Interviewer: The target is a transcriptional regulator protein from Methanohalophilus: MNDAAFIKLDSSKREIADLLQNLYLSRIEALAMTCLIDGDSLTSSQIENLTGLRQPEVSVAMKPLCKKGIVESWDQKLSKDRGRPRRYYKLKLPFDRFMRNLENDISAEIECKSHALNRLKQICN

The starting minibinder is: SIEFTEDDKQEYREAYADWEDDIDAEIDENGGDEEAVARLRARKAAYGEIYPSYLYDYIAERRAREQ

Predicted structure:
Amino acid sequence: MNDAAFIKLDSSKREIADLLQNLYLSRIEALAMTCLIDGDSLTSSQIENLTGLRQPEVSVAMKPLCKKGIVESWDQKLSKDRGRPRRYYKLKLPFDRFMRNLENDISAEIECKSHALNRLKQICN
Amino acid sequence: SIEFTEDDKQEYREAYADWEDDIDAEIDENGGDEEAVARLRARKAAYGEIYPSYLYDYIAERRAREQ
């Protein structure tokens, strides 16, 4: 359970994460993605602060999100003379475009299942 | 218990390496602040000790969804 110091997602974003988890994503994927819906570029430390996920959980969640084309990442140096680059994440497409794509995918799935069910009814009996 | 595939293991190794790189980069950013570096190194060690349980929980949830 997240401690009180990490309750920074407002109730609207918490509901979005719950719905994404119900529809499509694991809990850690849904929480991590929800931090990005406003279009921000965030590090894993910033996502940890917003969600209560630990940085290793964020890293694990981001792998499938990147493979699915939902999130993109890049490395960026904050100082040219110091250190190795920090990894940043952002949504690859704006959230409204992701939602349209999700709607299209779900609609196609519903049509496919409806067709299969209707075919079963024709065959059985 | 869940049996990890070779793809699961590789994904885990890559995610772990990515996290290690990120926390090391954060340590490097704070190199002039000894208290911050000490805090971040302690955090790195603590997260390294519990990271395997995160993988198990994540894979279990993913397998349940894939059914």
């Amino acid at each position: 359970m997240n401690d009180a110091a990490f309750i920074k997602l407002d109730s609207s974003k918490r509901e979005i994460a719950d719905l994404l988890q119900n529809l499509y994503l694991s809990r850690i994927e849904a929480l991590a993605m929800t931090c990005l819906i406003d279009g921000d570029s965030l590090t894993s430390s910033q996502i940890e602060n917003l969600t209560g996920l630990r940085q290793p959980e964020v890293s694990v969640a981001m792998k499938p999100l990147c493979k699915k084309g939902i999130v993109e990442s890049w490395d960026q140096k904050l100082s040219k003379d110091r250190g190795r680059p920090r990894r940043y994440y952002k949504l690859k497409l704006p959230f409204d475009r992701f939602m349209r794509n999700l709607e299209n995918d779900i609609s196609a799935e519903i049509e496919c299942k409806s067709h299969a069910l209707n075919r079963l009814k024709q065959i059985c009996n | 218990s869940i049996e990890f595939t070779e793809d699961d293991k590789q994904e885990y190794r890559e995610a772990y390496a990515d996290w290690e790189d990120d926390i090391d980069a954060e340590i490097d950013e704070n190199g002039g602040d000894e208290e911050a570096v000490a805090r971040l190194r302690a955090r790195k060690a603590a997260y390294g000790e519990i990271y395997p349980s995160y993988l198990y929980d994540y894979i279990a949830e993913r397998r349940a969804r894939e059914q």

Designer: Every structure and binding effect discussed here is a computational prediction, not a measurement.

Interviewer: What's the verdict on mutating the binder's alanine 15 to glutamine?

Designer: Unfavourable, with much weaker predicted binding. Ala15, in the first helix, sits against the target's Val60 and Lys63 and has a backbone hydrogen bond with its Ser59. Glutamine yields no reliable bound structure, perhaps because so close an approach leaves little room. The start remains our reference, the best design so far.

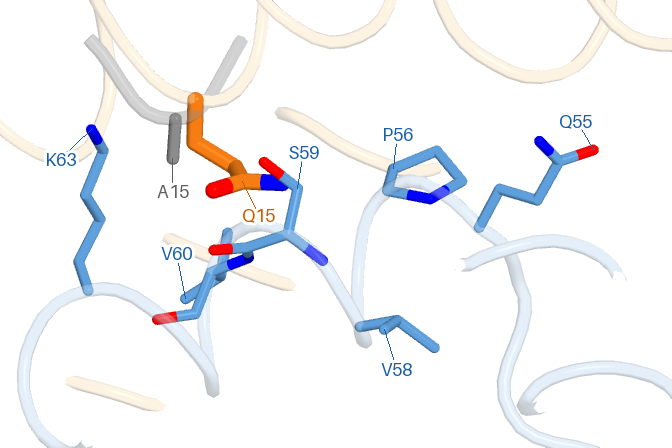
Alanine 15 to glutamine, overlaid on the earlier pose, with the old side chain gray, the new one orange and target residues, including Ser59, Val60 and Lys63, blue. Here and below, any dashes link polar atoms that lie close in one sampled model; some don't hold up in repeat predictions, and the text doesn't count them.

Interviewer: What is the expected outcome of aspartate 28 to serine?

Designer: Binding is likely much impaired. Asp28, in the first helix, touches the target's Gly83 and forms a salt bridge with Arg84 in the same loop. Serine cannot supply that charge, which may be why the binder can no longer be placed with confidence.

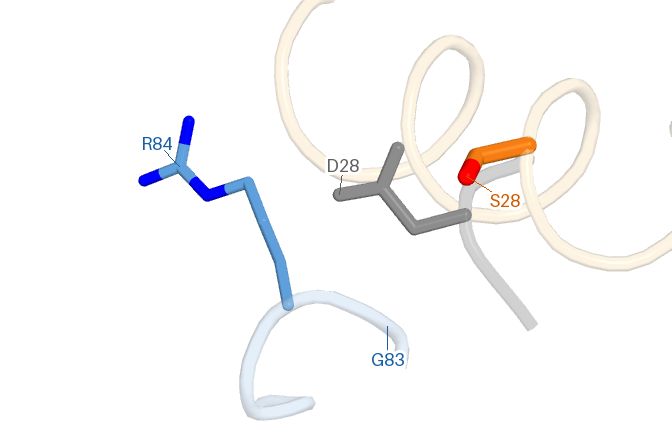
Aspartate 28 to serine, beside target Gly83 and Arg84.

Interviewer: Is tyrosine 47 to glutamate expected to increase affinity?

Designer: Yes, a large increase is expected. Tyr47, in the second helix, hydrogen-bonds to target Glu48 and lies against Arg54, Gln55 and Pro56. Glutamate keeps the proline contact and forms a salt bridge with Arg54, though it sits near the like charge of Glu48. Elsewhere, binder Asp18, Asp21 and Asp22 gain polar contacts with target Arg87, while binder Ala15 and Glu29 lose some packing. The added charge pairing plausibly outweighs those costs. This becomes the reference.

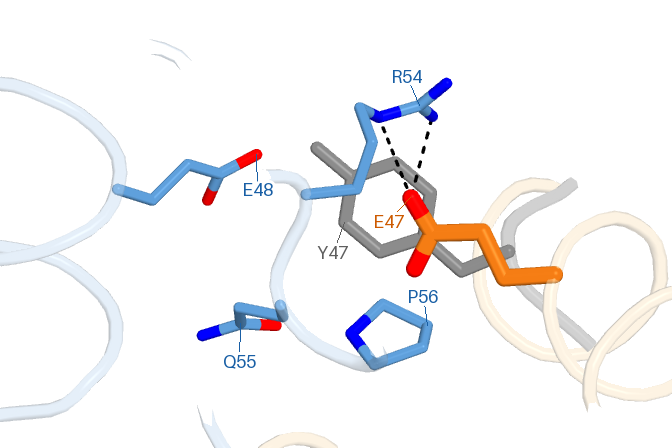
Tyrosine 47 to glutamate, among target Glu48, Arg54, Gln55 and Pro56.

Interviewer: Could you say whether aspartate 28 to isoleucine is a favourable change?

Designer: No, it is predicted to be strongly unfavourable. Asp28 pairs with target Arg84, and the isoleucine variant has no dependable bound position. A hydrophobic side chain is presumably a poor partner for that charged group.

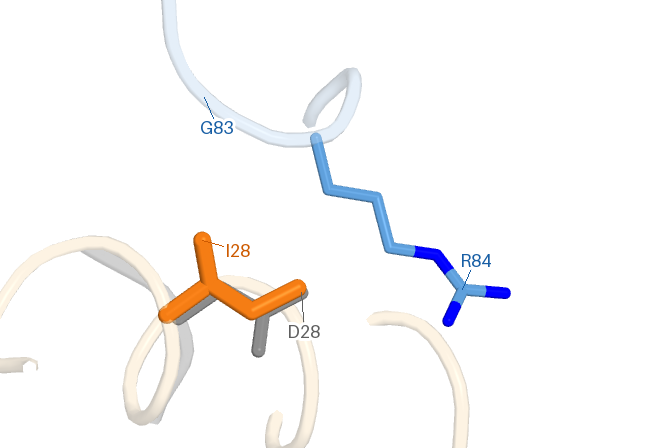
Aspartate 28 to isoleucine, beside target Gly83 and Arg84.

Interviewer: How does aspartate 18 to glutamate compare with the reference?

Designer: It probably underperforms by a wide margin. Asp18 forms salt bridges with target Lys63 and Arg87. Glutamate keeps the Lys63 bridge and a backbone hydrogen bond with Arg87, but loses the Arg87 bridge. The extra methylene may misalign the charge, and a new pairing of binder Glu14 with target Lys63 apparently cannot compensate.

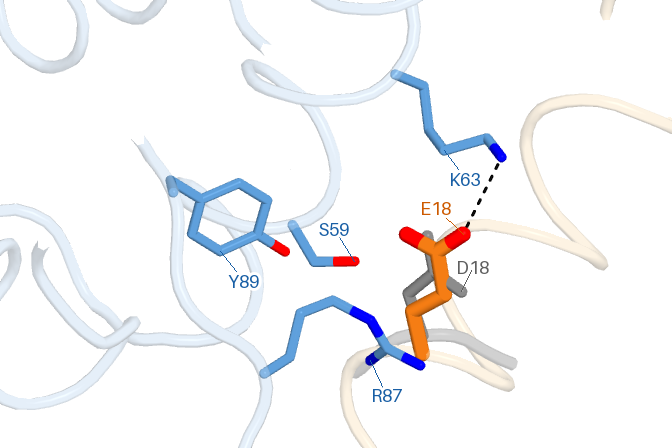
Aspartate 18 to glutamate, with target Ser59, Lys63, Arg87 and Tyr89.

Interviewer: Does glutamate 61 to phenylalanine improve binding?

Designer: No, it makes predicted binding far worse. Glu61, in the second helix, rests on target Ser26 and hydrogen-bonds to Gln21 and the backbone of Arg27. A phenyl ring cannot replace those bonds, a likely reason that no convincing complex emerges.

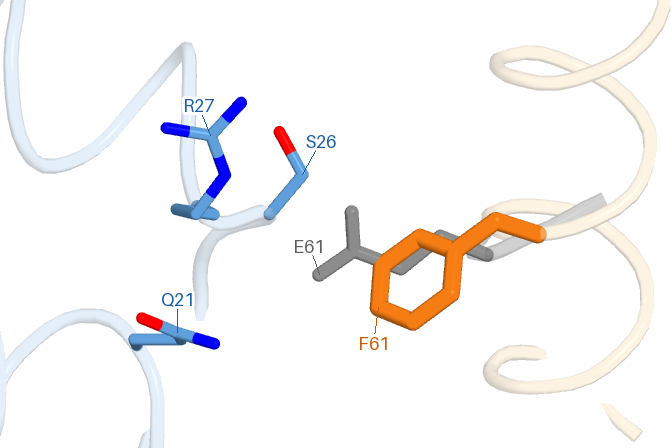
Glutamate 61 to phenylalanine, near target Gln21, Ser26 and Arg27.

Interviewer: What's the verdict on tyrosine 54 to glycine together with tyrosine 58 to asparagine?

Designer: Unfavourable, with far weaker computed binding. Tyr54 covers the target's Arg54, Pro56 and Glu57. Tyr58 covers its Ser26, Ile28, Glu29, Val60 and Pro64, and hydrogen-bonds to that glutamate. Without the rings, the binder's placement is uncertain. Lost packing could be responsible, and glycine tends to destabilise helices, but this step cannot separate the mutations.

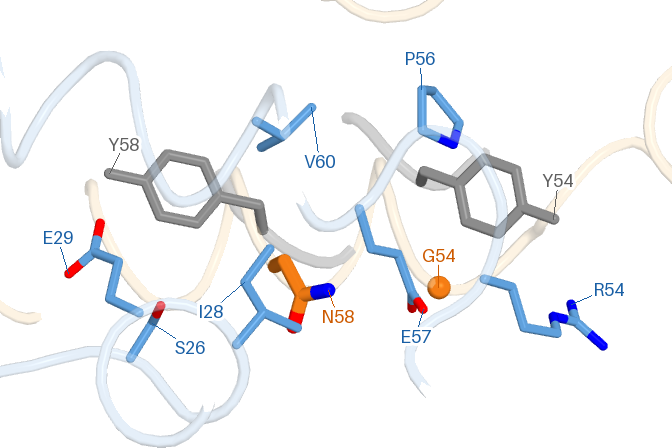
Tyrosine 54 to glycine and tyrosine 58 to asparagine, facing target residues including Ile28, Glu29, Pro56 and Val60.

Interviewer: What outcome is expected for aspartate 21 to glutamine?

Designer: Binding is likely comparable to the reference. The salt bridge with target Arg87 gives way to hydrogen bonds with Arg87, Asp75 and the backbone of Pro85, and binder Asp28 gains contacts with the target's loop. The trade seems even, and aspartate stays.

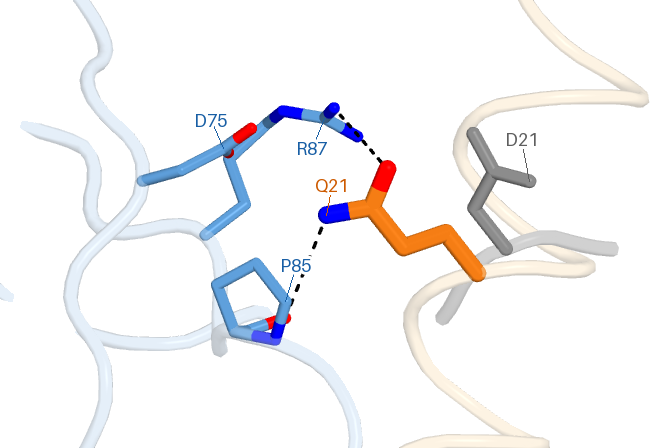
Aspartate 21 to glutamine, with target Asp75, Pro85 and Arg87.

Interviewer: Is arginine 43 to lysine expected to increase affinity?

Designer: No; little change is expected. Lysine preserves the salt bridge with target Glu48 and adds a hydrogen bond to Gln55, while binder Ala15 and Tyr51 lose theirs to target Ser59. Either positive side chain appears to serve, and the reference stands.

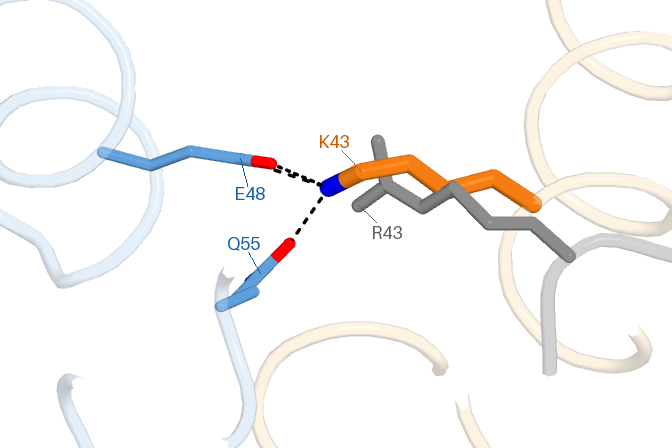
Arginine 43 to lysine, near target Glu48 and Gln55.

Interviewer: Would glutamate 29 to aspartate, combined with tyrosine 54 to threonine, be favourable?

Designer: No, the pair is predicted to be strongly unfavourable. Binder Glu29 forms a salt bridge with target Arg86, and binder Tyr54 lies across the target's Arg54, Pro56 and Glu57. With both shortened, there is no trustworthy model of the complex. Threonine may be too small for that patch, or aspartate may reach less well, but this step alone cannot assign the blame.

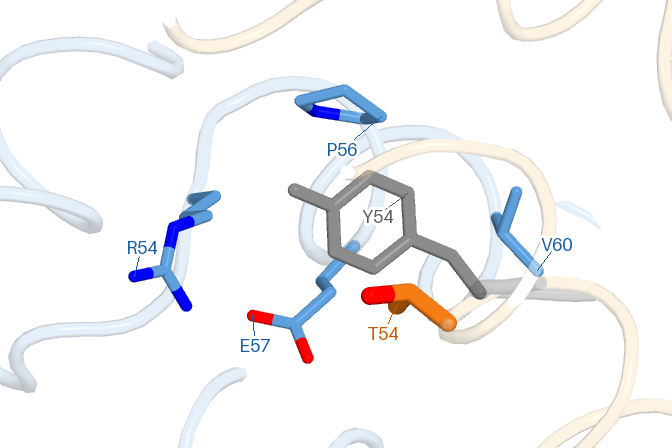
Tyrosine 54 to threonine, facing target Arg54, Pro56, Glu57 and Val60.

Interviewer: How does aspartate 28 to glutamate fare against the reference?

Designer: It probably matches the reference, and is not kept. Glutamate retains the salt bridge with target Arg84 and lies against it, while binder Asp21 also pairs with that arginine. Set beside serine and isoleucine, this suggests that charge matters more than length here.

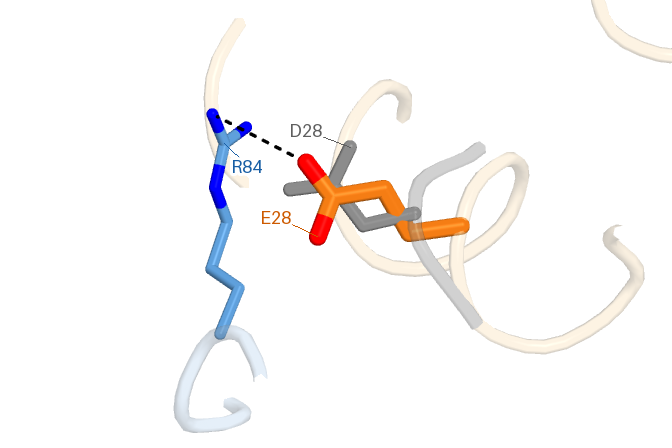
Aspartate 28 to glutamate, beside target Arg84.

Interviewer: Does tyrosine 54 to isoleucine improve binding?

Designer: Yes, predicted binding improves, and this becomes the reference. Isoleucine keeps the contacts with target Pro56 and Glu57 and exchanges Arg54 for Val60, while binder Ile50 takes up a contact with that arginine. Binder Ala15 also meets target Val60, and Trp19 gains a backbone hydrogen bond with target Ser59 as Ala15 and Tyr51 lose their bonds to it. A branched hydrocarbon may suit the proline and valine surface better than the ring does. Glycine and threonine, each seen only alongside another mutation, offer less nonpolar bulk.

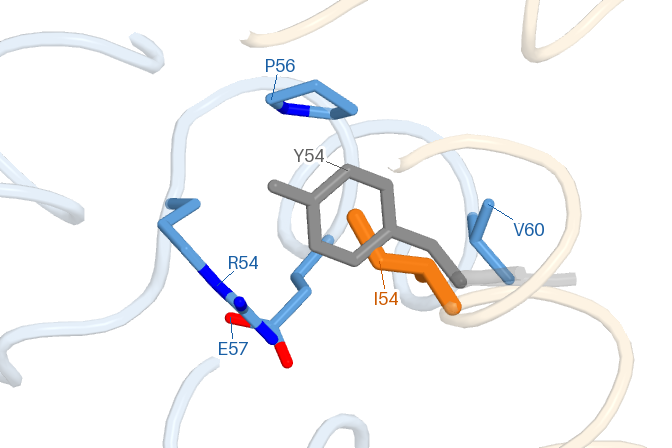
Tyrosine 54 to isoleucine, facing target Arg54, Pro56, Glu57 and Val60.

Interviewer: What's the verdict on glycine 32 to glutamate?

Designer: Neutral. Computed binding is essentially unchanged. Gly32 lies in a binder loop with no lasting contact with the target, and glutamate only grazes target Arg82. Meanwhile, binder Ala25 gains a contact with target Arg84, and binder Asp24 loses its salt bridge there. An opposite charge nearby seems insufficient without a firm pairing, and glycine stays.

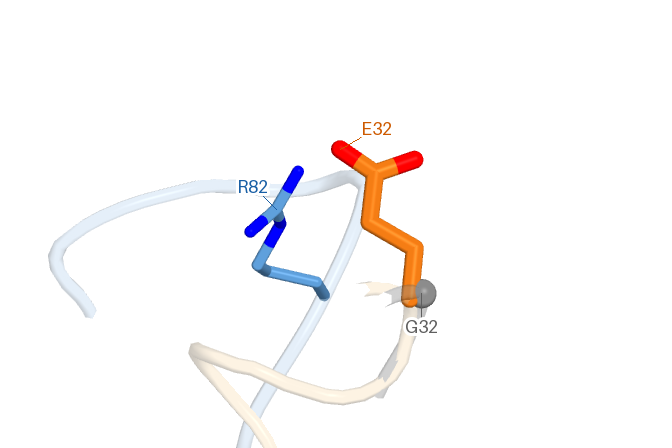
Glycine 32 to glutamate, near target Arg82.

Interviewer: What is the expected outcome of arginine 43 to lysine together with arginine 65 to asparagine?

Designer: Binding is likely improved, and both mutations enter the reference. Lys43 keeps the salt bridge to target Glu48 and the hydrogen bond to Gln55 that arginine makes in this design. Arg65, near the end of the second helix, hydrogen-bonds to the backbone of target Gln21 and Leu25, whereas asparagine merely brushes Leu25 and Ser26. These contacts do not explain the gain. Lysine alone is neutral, but on an earlier reference, so neither mutation can take sole credit.

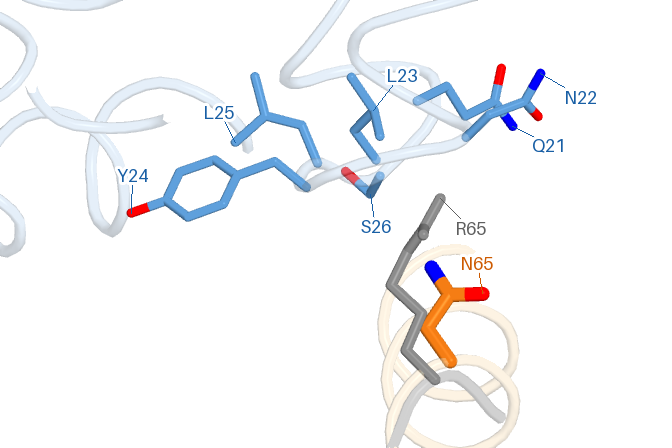
Arginine 65 to asparagine, along the target stretch from Gln21 to Ser26.

Interviewer: Is tyrosine 51 to phenylalanine expected to increase affinity?

Designer: No; no real change is expected. Both rings reach from the second helix to rest on target Pro56 and Val60, which suggests that the hydroxyl is dispensable here. Binder Glu11 loses touch with target Lys63, and binder Glu61 loses its packing against target Arg27, at no evident cost. Tyrosine stays.

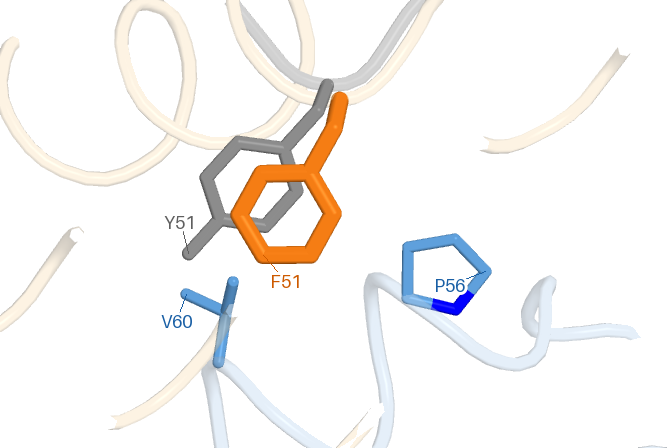
Tyrosine 51 to phenylalanine, against target Pro56 and Val60.

Interviewer: Could you say whether alanine 25 to threonine with glutamate 26 to alanine is favourable?

Designer: It is predicted to be neither favourable nor harmful. Threonine lies against target Arg84 just as Ala25 does. Alanine at 26 gives up the glutamate's hydrogen bonds to target Ser45 and Gln55 and its salt bridge with Arg86. The contacts don't show why that loss is tolerated, and the two mutations could offset each other. Neither is kept.

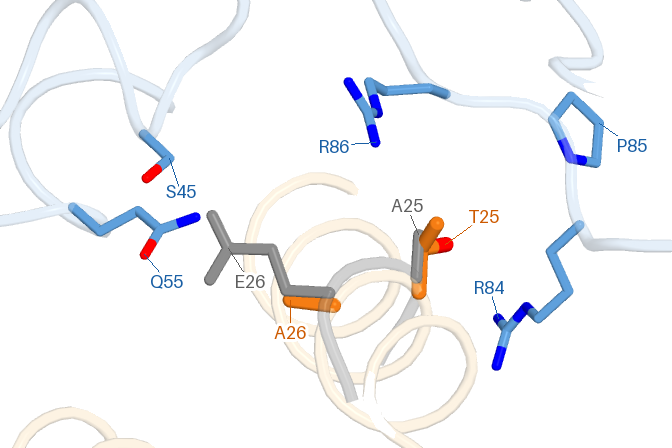
Alanine 25 to threonine and glutamate 26 to alanine, with target Ser45, Gln55, Arg84, Pro85 and Arg86.

Interviewer: How does glutamate 29 to aspartate, on its own, compare with the reference?

Designer: It probably performs about the same, so the reference stands. The shorter side chain, late in the first helix, stops packing against target Arg86 but keeps the salt bridge. That points to threonine 54 as the likelier problem in the earlier pair, although the reference has changed since then.

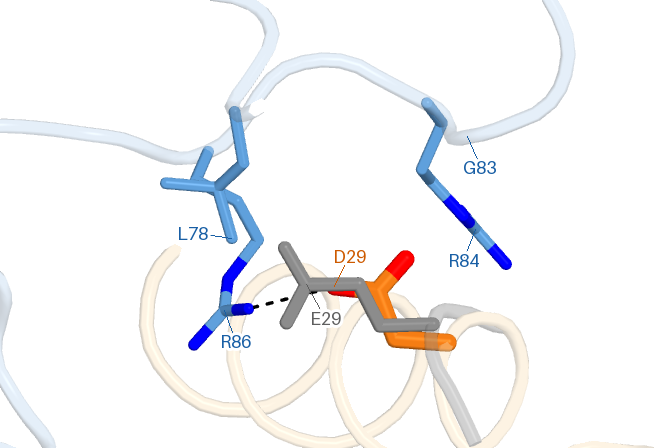
Glutamate 29 to aspartate, near target Leu78, Gly83, Arg84 and Arg86.

Interviewer: Does glutamate 29 to serine improve binding?

Designer: No, the prediction is roughly neutral, and glutamate stays. Serine loses the salt bridge and makes only a glancing contact with target Arg86, while binder Glu26 loses its hydrogen bond to target Gln55. Unlike the charge at 28, this one seems dispensable, perhaps because Glu26 also pairs with Arg86.

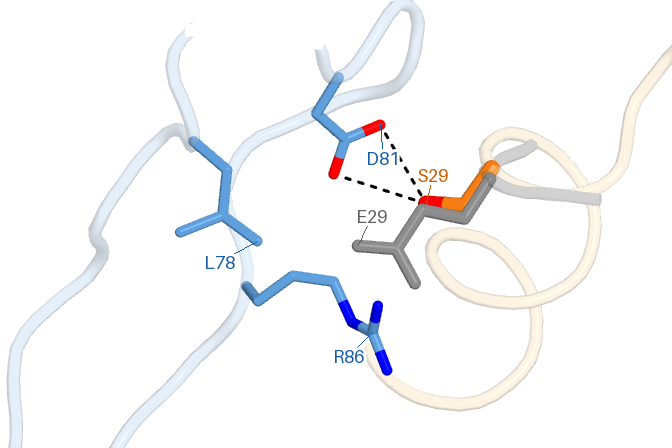
Glutamate 29 to serine, near target Leu78, Asp81 and Arg86.

Interviewer: Which design is best overall?

Designer: The one carrying tyrosine 47 to glutamate, tyrosine 54 to isoleucine, arginine 43 to lysine and arginine 65 to asparagine. Its predicted binding is far better than the start's, and its interface is modelled with confidence. Its sequence is: SIEFTEDDKQEYREAYADWEDDIDAEIDENGGDEEAVARLRAKKAAEGEIYPSILYDYIAERRANEQ

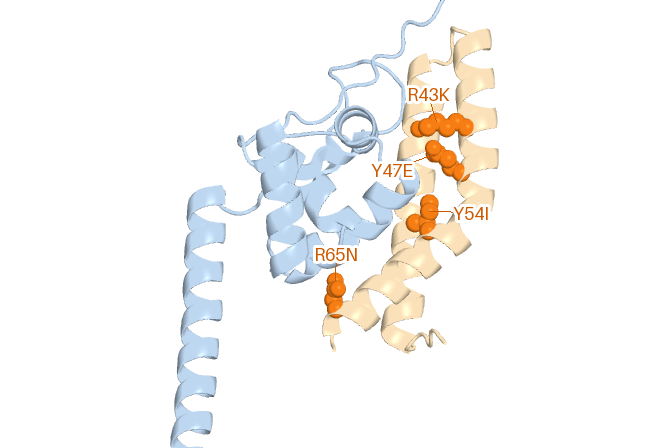
The whole final complex, with the target pale blue, the binder pale orange and the side chains that differ from the start as orange spheres.

Interviewer: What does this target want from a binder?

Designer: The predictions favour an acidic first helix facing the target's Lys63, Arg84, Arg86 and Arg87. Binder position 18 prefers aspartate to glutamate, and 28 takes either acid. Position 15 does better with small alanine than with glutamine. The charges at 21, 26 and 29 each appear more negotiable.

On the second helix, they favour glutamate over tyrosine at 47, although its salt bridge with target Arg54 is absent from the final model. Either positive residue at 43 pairs with target Glu48. An aromatic ring at 51 and isoleucine at 54 cover the patch around target Pro56 and Val60. Binder Tyr58 extends that packing, though it is never changed alone, and Glu61 supplies hydrogen bonds to target Gln21 and Arg27. Arginine at 65 appears unnecessary.

The predictions argue against enlarging 15, lengthening 18, removing the charge at 28, putting a hydrophobic ring at 61, or stripping nonpolar bulk from 54 and 58.